Q: The target is Rpo4, a subunit of the archaeal RNA polymerase, and the binder is a 73-residue minibinder. What chemical problem does this site pose? The two sequences come first.
Target, Rpo4: MPPKVLSEKCLTLSEVKELLEEREKEGRLSHAQKATLDYVRLFSKLSASKSRELVNLLVEKYELKELTATQIVNVLPQTVDELKVFLAYETKSFRKEELEGMVNLIREFSEKPE
Binder, starting design: GSSSPFAVFFVYEGDEETIEKIVEAVREEKKKGTEPIVLMPAEFYEKFREKDVDNVYYVPLTKEQWEEFKARQ

In silico complex, binder last:
Amino acid sequence: MPPKVLSEKCLTLSEVKELLEEREKEGRLSHAQKATLDYVRLFSKLSASKSRELVNLLVEKYELKELTATQIVNVLPQTVDELKVFLAYETKSFRKEELEGMVNLIREFSEKPE
Amino acid sequence: GSSSPFAVFFVYEGDEETIEKIVEAVREEKKKGTEPIVLMPAEFYEKFREKDVDNVYYVPLTKEQWEEFKARQ
Repeated sequence: MPPKVLSEKCLTLSEVKELLEEREKEGRLSHAQKATLDYVRLFSKLSASKSRELVNLLVEKYELKELTATQIVNVLPQTVDELKVFLAYETKSFRKEELEGMVNLIREFSEKPE
Repeated sequence: GSSSPFAVFFVYEGDEETIEKIVEAVREEKKKGTEPIVLMPAEFYEKFREKDVDNVYYVPLTKEQWEEFKARQ
């Protein structure tokens, strides 16, 4: 079942992995596709569906830009200090409780990545 | 359903000439019915988006991720 990401502008590493693995079943990958698949296999940590769910939650609950949420999910920062790196370009500031809430949500997904 | 072909592009530098070259290549591939997937350092995202290329999938990478990707090539 293809995910409903065809209308989305940003893809997670996990979603790219899913797309390229499905394509690989149907034939040989191009050089660029293979290089990309090799990379995303090493660094994706969640299933495609879980990664999209987390992006959507971050956007909906904390009003993050999709680009920011996608970068966060592609890294899964585990501490507030790591998380703050991704928030530098957001136009709003976040309270301590909001930062802690984001980290807790990220940790929950990291513990159940499938 | 059958998969549409995907074409993977890399935005390896953020200068205007490089971005324009890649945007043109993406537009040419879209004419063939392929679905472009474009990997780039996240800082190039807004410059690329300003070219208004519809139905492109963006894969934003950190600088560290981008350097690691390049090192593996």

A: The site is mostly helical and mixes two kinds of surface. Greasy side chains such as L13, V16, L19, L42, F43 and L67 want to be covered by other greasy groups. Among and around them sit polar and charged residues, including E8, K9, R23, E26, Q33 and D38, which lose contact with water when a binder covers them and need something in return. A binder therefore has to match grease with grease without stranding a charge.

The starting design meets the target with three strands and two helices. On strand 1, F6 packs on the target's L19, and V8 and F10 lie against its A32. Strand 3 runs beside the target's K9 and L11, and helix 3 covers its Y39, L42 and F43. All of this comes from modelled structures: the effects on binding are computed estimates, and no experiment has tested them.

Q: The first candidate is F69L, on helix 3. What does F69 do, and what does the swap change?

A: F69 packs on the target's A35 and Y39. Losing its ring is predicted to be harmless, so the starting design remains the current lead. L69 still packs on Y39 but gives up A35, while the binder's R72 now reaches Y39 too. Leucine is probably greasy enough to do most of the ring's work here.

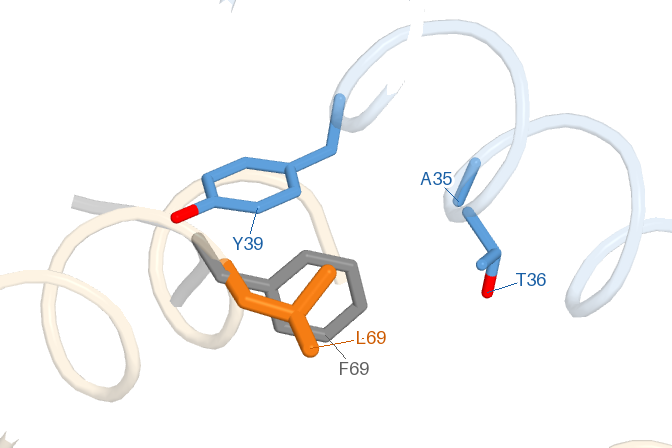
Close-up of F69L near the target's A35, T36 and Y39, with the old side chain in gray, the new one in orange and the target's residues in blue. The close-ups each come from a single predicted structure, whose polar contacts are dashed; only those that persist from model to model count as bonds in the text.

Q: Next is a double swap, Y58E on strand 3 with Q65K on helix 3. What do the old residues hold?

A: Y58 pairs backbone to backbone with the target's K9 and L11 and lays its ring on C10. Q65 makes a backbone H-bond to Y39, and its side chain bonds to the backbone of N74. The pair is predicted to be very harmful, and the lead stays as it was. E58 keeps the backbone pairing but loses C10; K65 keeps the bond to Y39 and packs on V75, but the one to N74 is gone. Trading an aromatic ring for a charge is a likely cost, though the two swaps can't be separated.

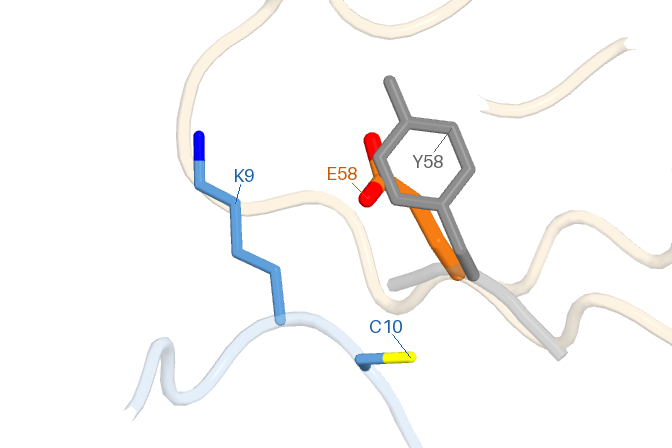
Close-up of Y58E near the target's K9 and C10.

Q: What about Q73V, at the very end of the chain?

A: Q73 only grazes the target's A35. The predicted effect is neutral, and the candidate isn't carried forward. V73 brushes H31 and A35 just as lightly, and F69 loses its contact with A35. A residue with so little contact probably has little to lose.

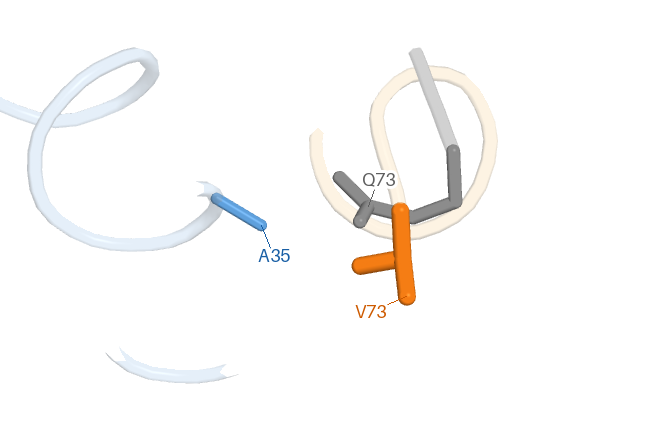
Close-up of Q73V near the target's A35.

Q: Another pair: F6Y on strand 1 and E68R on helix 3. What are they touching beforehand?

A: F6 packs on the target's L19, and its backbone bonds to Q33. E68 packs on Y39 and F43. Predicted affinity decreases, so the current lead holds. Y6 keeps both of F6's contacts, whereas R68 has only a loose hold on Y39 and F43. The weakened packing on helix 3 may matter, but the added hydroxyl on Y6 can't be ruled out as a cause.

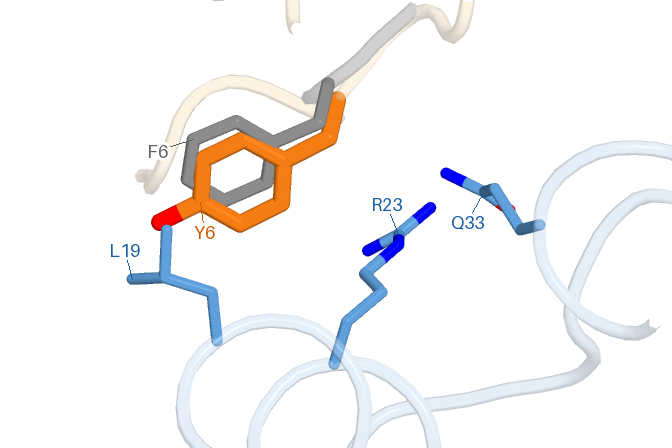
Close-up of F6Y near the target's L19, R23 and Q33.

Q: Now a single swap on strand 3, Y57D. What does the tyrosine contribute?

A: Y57 packs on the target's L11. Replacing it with aspartate is predicted to diminish binding, and the lead is unchanged. The contacts don't show why: D57 still touches L11, F6 gains L20 and R23, and I37 gains L11. One possible reason is that a negative charge sits poorly beside a greasy leucine.

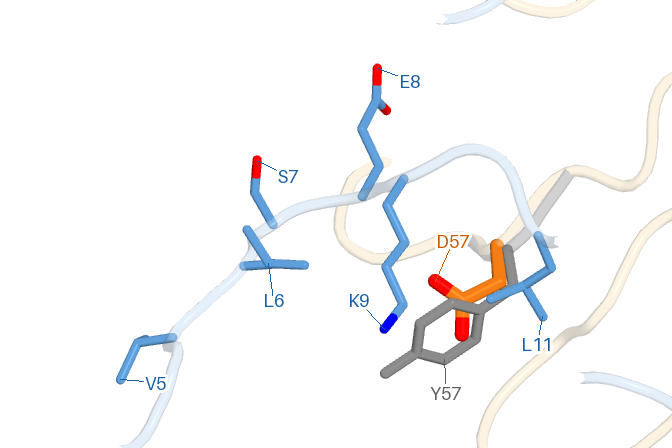
Close-up of Y57D near the target's V5, L6, S7, E8, K9 and L11.

Q: The next candidate combines S3R, in the loop before strand 1, with Q65F on helix 3. What is at stake?

A: S3 lies loosely near the target's E26. Q65 has the two H-bonds described earlier, one from its backbone to Y39 and one from its side chain to the backbone of N74. Together the swaps are predicted to be harmful, and neither is kept. R3 finds no lasting partner. F65 packs on L13, Y39 and F43, but both of Q65's bonds disappear, and A42, T62 and F69 each lose a contact elsewhere. The new grease may not repay the lost H-bonds, although S3R could share the blame.

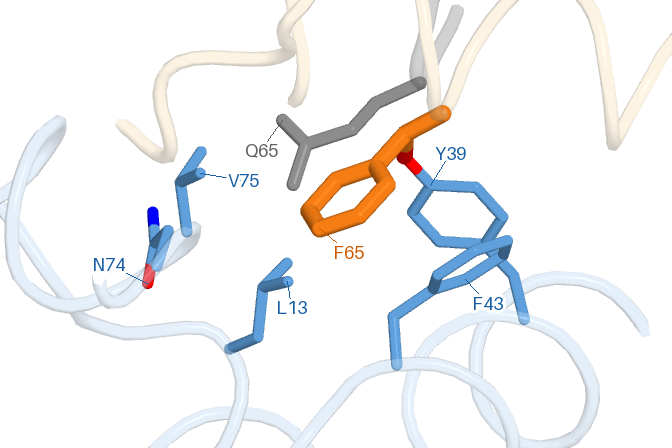
Close-up of Q65F near the target's L13, Y39, F43, N74 and V75.

Q: What happens on strand 2 with I37L and L39Q together?

A: I37 comes only lightly near the target's L19, while L39 packs on T36. The predicted effect is strongly negative, and the lead stands. The modelled complex doesn't settle into a reliable arrangement, so its new contacts can't be read. Putting a polar glutamine where a greasy leucine sat is the more drastic change and a plausible cause, but the pair leaves that open.

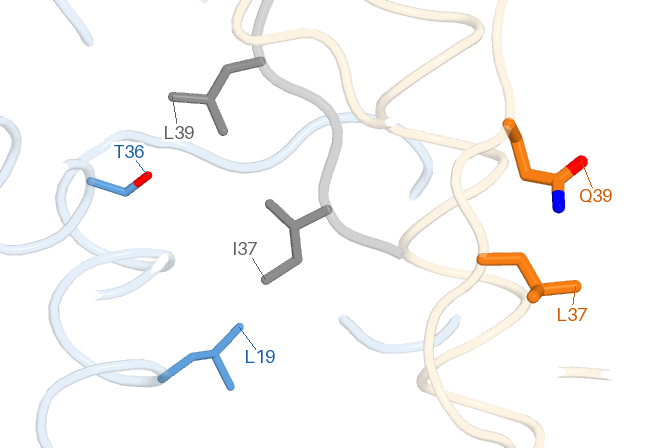
Close-up of I37L and L39Q, laid onto the earlier design's pose, near the target's L19 and T36.

Q: Back on helix 3, the candidate is R72V. What does the arginine cover?

A: R72 packs on the target's L42 and F43. Valine in its place is predicted to be harmless, with no gain to carry forward. V72 keeps L42 but not F43, and elsewhere P60 loses its backbone H-bond to N74 and F69 loses A35. A greasy side chain suits L42, which may offset those losses.

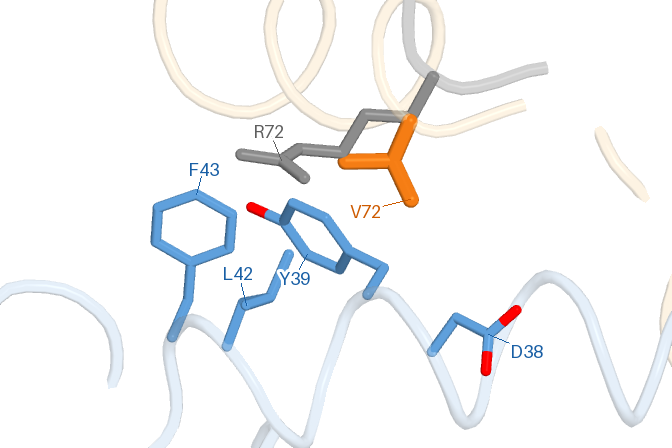
Close-up of R72V near the target's D38, Y39, L42 and F43.

Q: And R72K, which keeps the positive charge?

A: The arginine's contacts are the same as before, L42 and F43. This time predicted affinity decreases, and R72 stays. K72 holds on to L42 and loses F43, just as valine does. Since lysine has the same charge as arginine, charge alone probably isn't what makes arginine acceptable here.

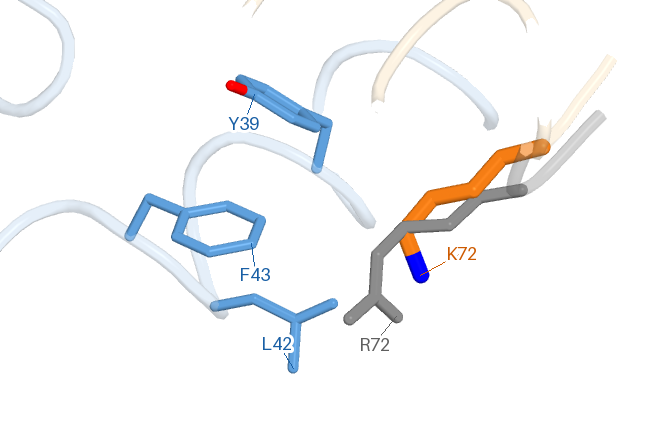
Close-up of R72K near the target's Y39, L42 and F43.

Q: Position 57 comes up again, now as Y57A. What remains when the whole ring is removed?

A: The ring's only packing partner is the target's L11. Cutting it back to alanine is predicted to make no real difference, so the lead keeps its tyrosine. A57 still packs on L11 and also meets L6. The large ring is apparently not essential at this spot.

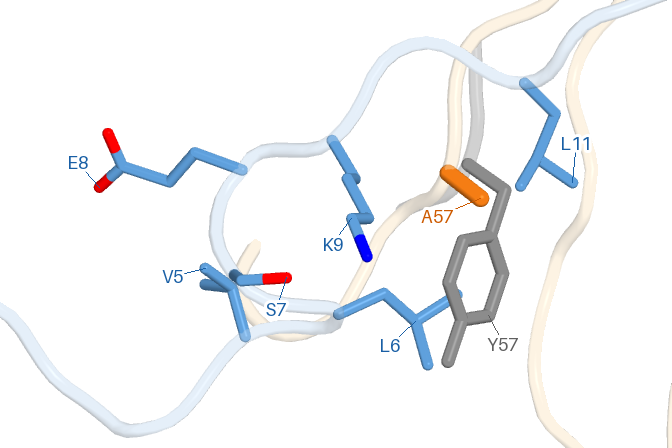
Close-up of Y57A near the target's V5, L6, S7, E8, K9 and L11.

Q: F69 also returns, this time as F69E. How does a charge compare with the earlier leucine?

A: F69 starts from the same packing on the target's A35 and Y39. Glutamate is predicted to diminish binding severely, and it is not adopted. E69 still touches Y39 but loses A35. Further away, F10 loses A32, A42 loses Q71, and Q65 loses its backbone bond to Y39. Leucine is tolerated at this position, so the likely trouble is a charge placed where the target offers mostly grease and an aromatic ring.

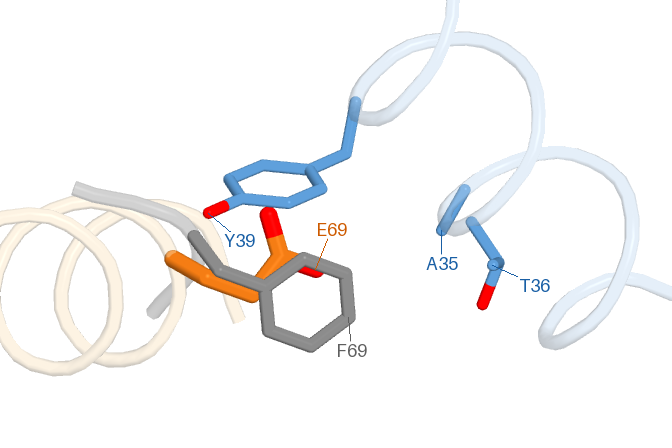
Close-up of F69E near the target's A35, T36 and Y39.

Q: What if position 57 becomes positive, with Y57R?

A: Y57 still has only L11 to lose. The swap is predicted to be harmless, and the lead doesn't change. R57 packs on L11, while F6 gains L20 and R23 and I37 gains L11, the same side effects seen with aspartate. Because arginine is tolerated and aspartate isn't, the sign of the charge may matter more than charge itself.

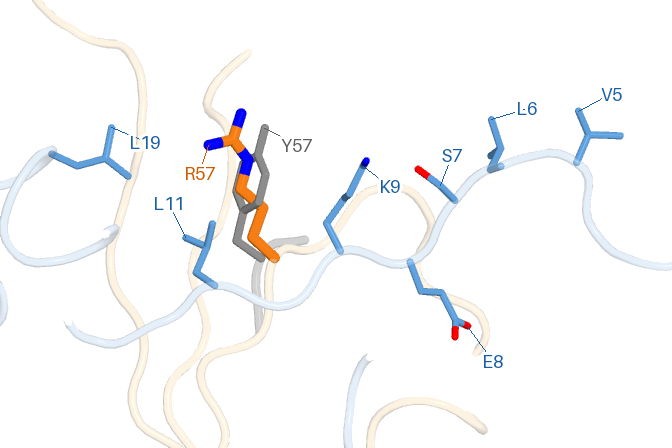
Close-up of Y57R near the target's V5, L6, S7, E8, K9, L11 and L19.

Q: Turn to strand 1 and P5E. What is the proline doing?

A: P5 has no lasting contact with the target. Exchanging it for glutamate is predicted to boost binding by a large margin, and P5E becomes the current lead. E5 packs on the target's R23, forms a salt bridge with it and H-bonds to Q33. F6 now packs on R23 as well, while F69 gives up A35. The likely reason is simple: a negative charge meets a positive one where the binder had offered nothing.

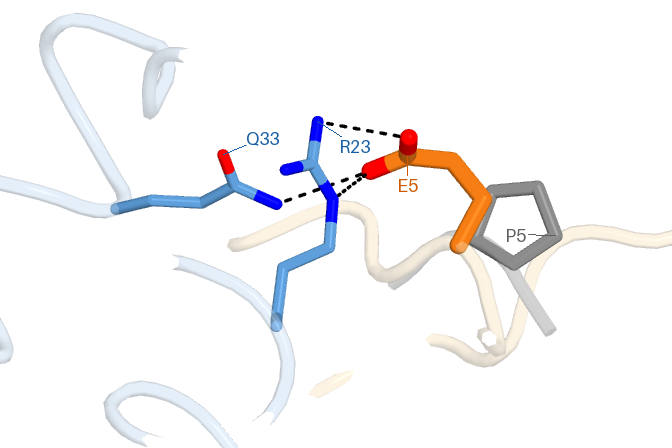
Close-up of P5E near the target's R23 and Q33.

Q: Building on that lead, what does L39F do on strand 2?

A: L39 packs on the target's T36. The larger side chain is predicted to be very harmful, so the leucine stays. F39 keeps T36 and even adds V16, yet E5 loses its H-bond to Q33 and V8 loses A32. The ring may simply be too bulky here and disturb its neighbors.

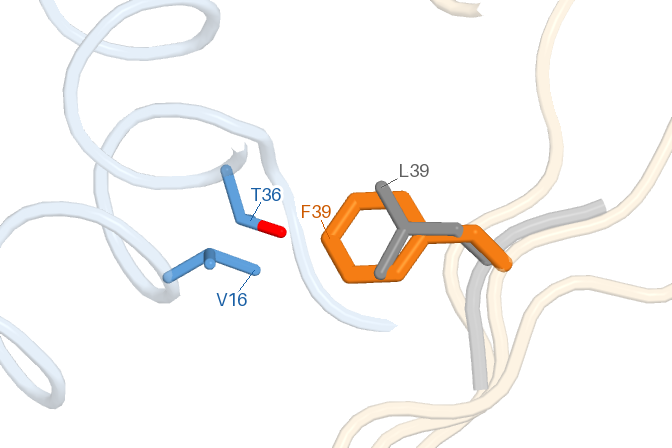
Close-up of L39F near the target's V16 and T36.

Q: What if the charge at position 5 is reversed, with E5R?

A: E5 brings the salt bridge and packing with R23 and the H-bond to Q33. Reversing it has a negative predicted effect, and E5 is retained. R5 only skims R23, and F6 loses that residue too. S4 picks up an H-bond to Q33 and F69 recovers A35, but these don't make up the difference. Two positive charges facing each other probably repel.

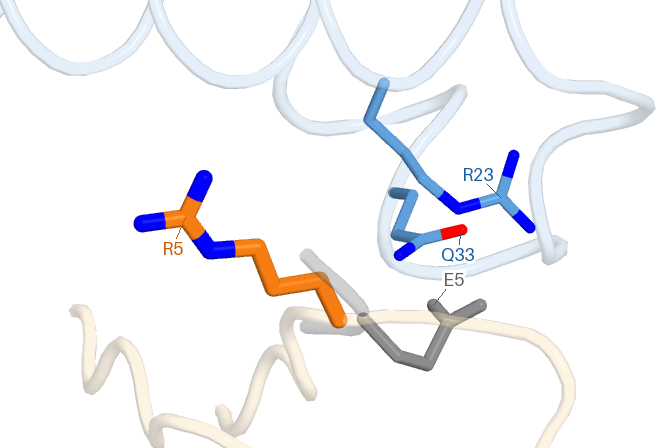
Close-up of E5R near the target's R23 and Q33.

Q: Next to it, how does F6M fare?

A: In this lead, F6 packs on the target's L19 and R23, with its backbone bonded to Q33. Methionine is predicted to diminish binding strongly, and the phenylalanine remains. M6 keeps L19 and the backbone bond and gains L20, but it loses R23. Methionine is greasy too, so the missing aromatic ring is the likeliest cost.

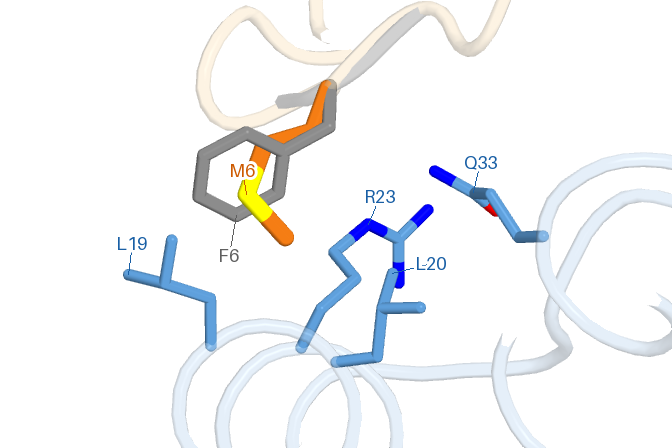
Close-up of F6M near the target's L19, L20, R23 and Q33.

Q: A pair again: T34N in a loop, and R72F on helix 3. What do they replace?

A: T34 has no lasting contact with the target, and R72 now packs only on L42. The combination is predicted to be helpful, and both swaps enter the current lead. N34 still touches nothing, while F72 packs on D38, Y39, L42 and F43. F6 gains L20, F69 gains T36, and the backbone of Q73 bonds to H31; in exchange, Q65 loses its backbone bond to Y39, and E68 its packing there. The contacts point to the aromatic ring on this greasy patch, but T34N was never tried alone.

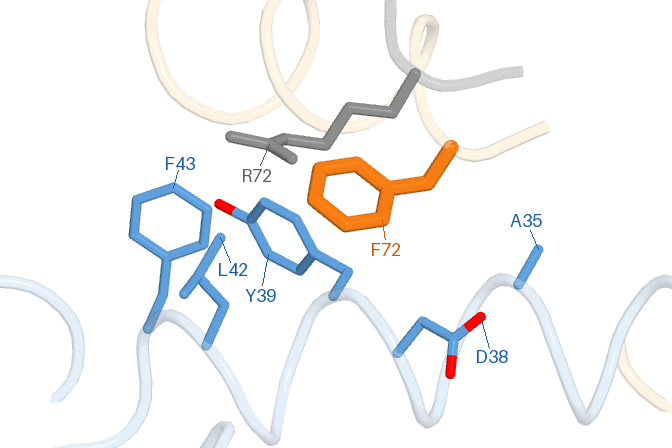
Close-up of R72F near the target's A35, D38, Y39, L42 and F43.

Q: With that lead, what do V8I and Y57F do together?

A: V8 packs on the target's A32 and Q33, and Y57 on K9 and L11. The pair is predicted to be neutral, so neither swap is taken up. I8 keeps both of valine's contacts, and F57 keeps L11 but drops K9. Both swaps are modest changes between similar side chains, which probably explains the small effect.

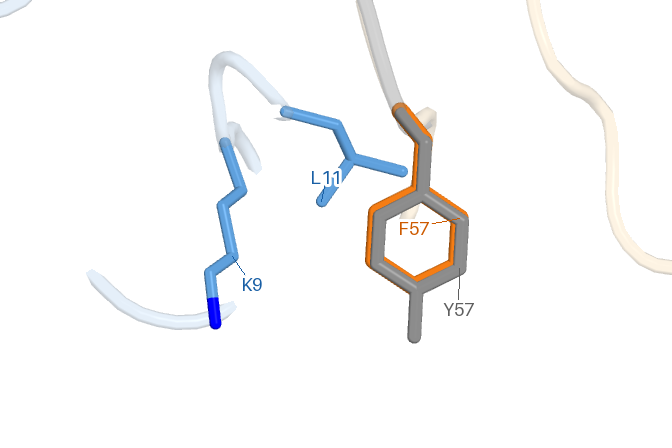
Close-up of Y57F near the target's K9 and L11.

Q: Which design is the overall best, then?

A: It is the lead that carries P5E, T34N and R72F, with a large predicted gain over the starting design.
Final design: GSSSEFAVFFVYEGDEETIEKIVEAVREEKKKGNEPIVLMPAEFYEKFREKDVDNVYYVPLTKEQWEEFKAFQ

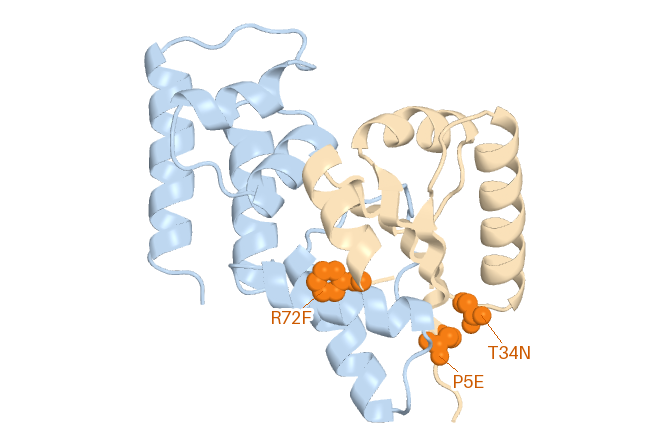
The whole final complex, with the target in pale blue, the binder in pale orange and the side chains that differ from the start as orange spheres.

Q: What does this target want from a binder?

A: At position 5, the predictions favor a negative side chain that can pair with the target's R23 and reach Q33; arginine there is unfavorable. Beside it, position 6 calls for phenylalanine, since methionine costs a lot. Tyrosine remains uncertain because it was tried only alongside E68R.

On strand 2, position 39 suits leucine. Phenylalanine appears too large, and glutamine looks risky, though it was tested only with I37L.

On helix 3, position 69 wants a greasy side chain, either phenylalanine or leucine, and not glutamate. Position 72 faces Y39, L42 and F43, and phenylalanine looks best there, with the reservation that it arrived with T34N. Valine roughly equals the original arginine, while lysine is worse.

Position 57 is forgiving: alanine and arginine are tolerated, as is phenylalanine alongside V8I, but aspartate is best avoided. Y58, Q65 and E68 are sensible to keep, although they were changed only in pairs, so their individual worth is unsettled.

Some contacts in the final model were never probed by a swap, such as R49's salt bridge with the target's E8. Overall, the predictions favor aromatic or greasy cover over the target's greasy helices, an opposite charge for R23, and no negative charge at positions 57 or 69.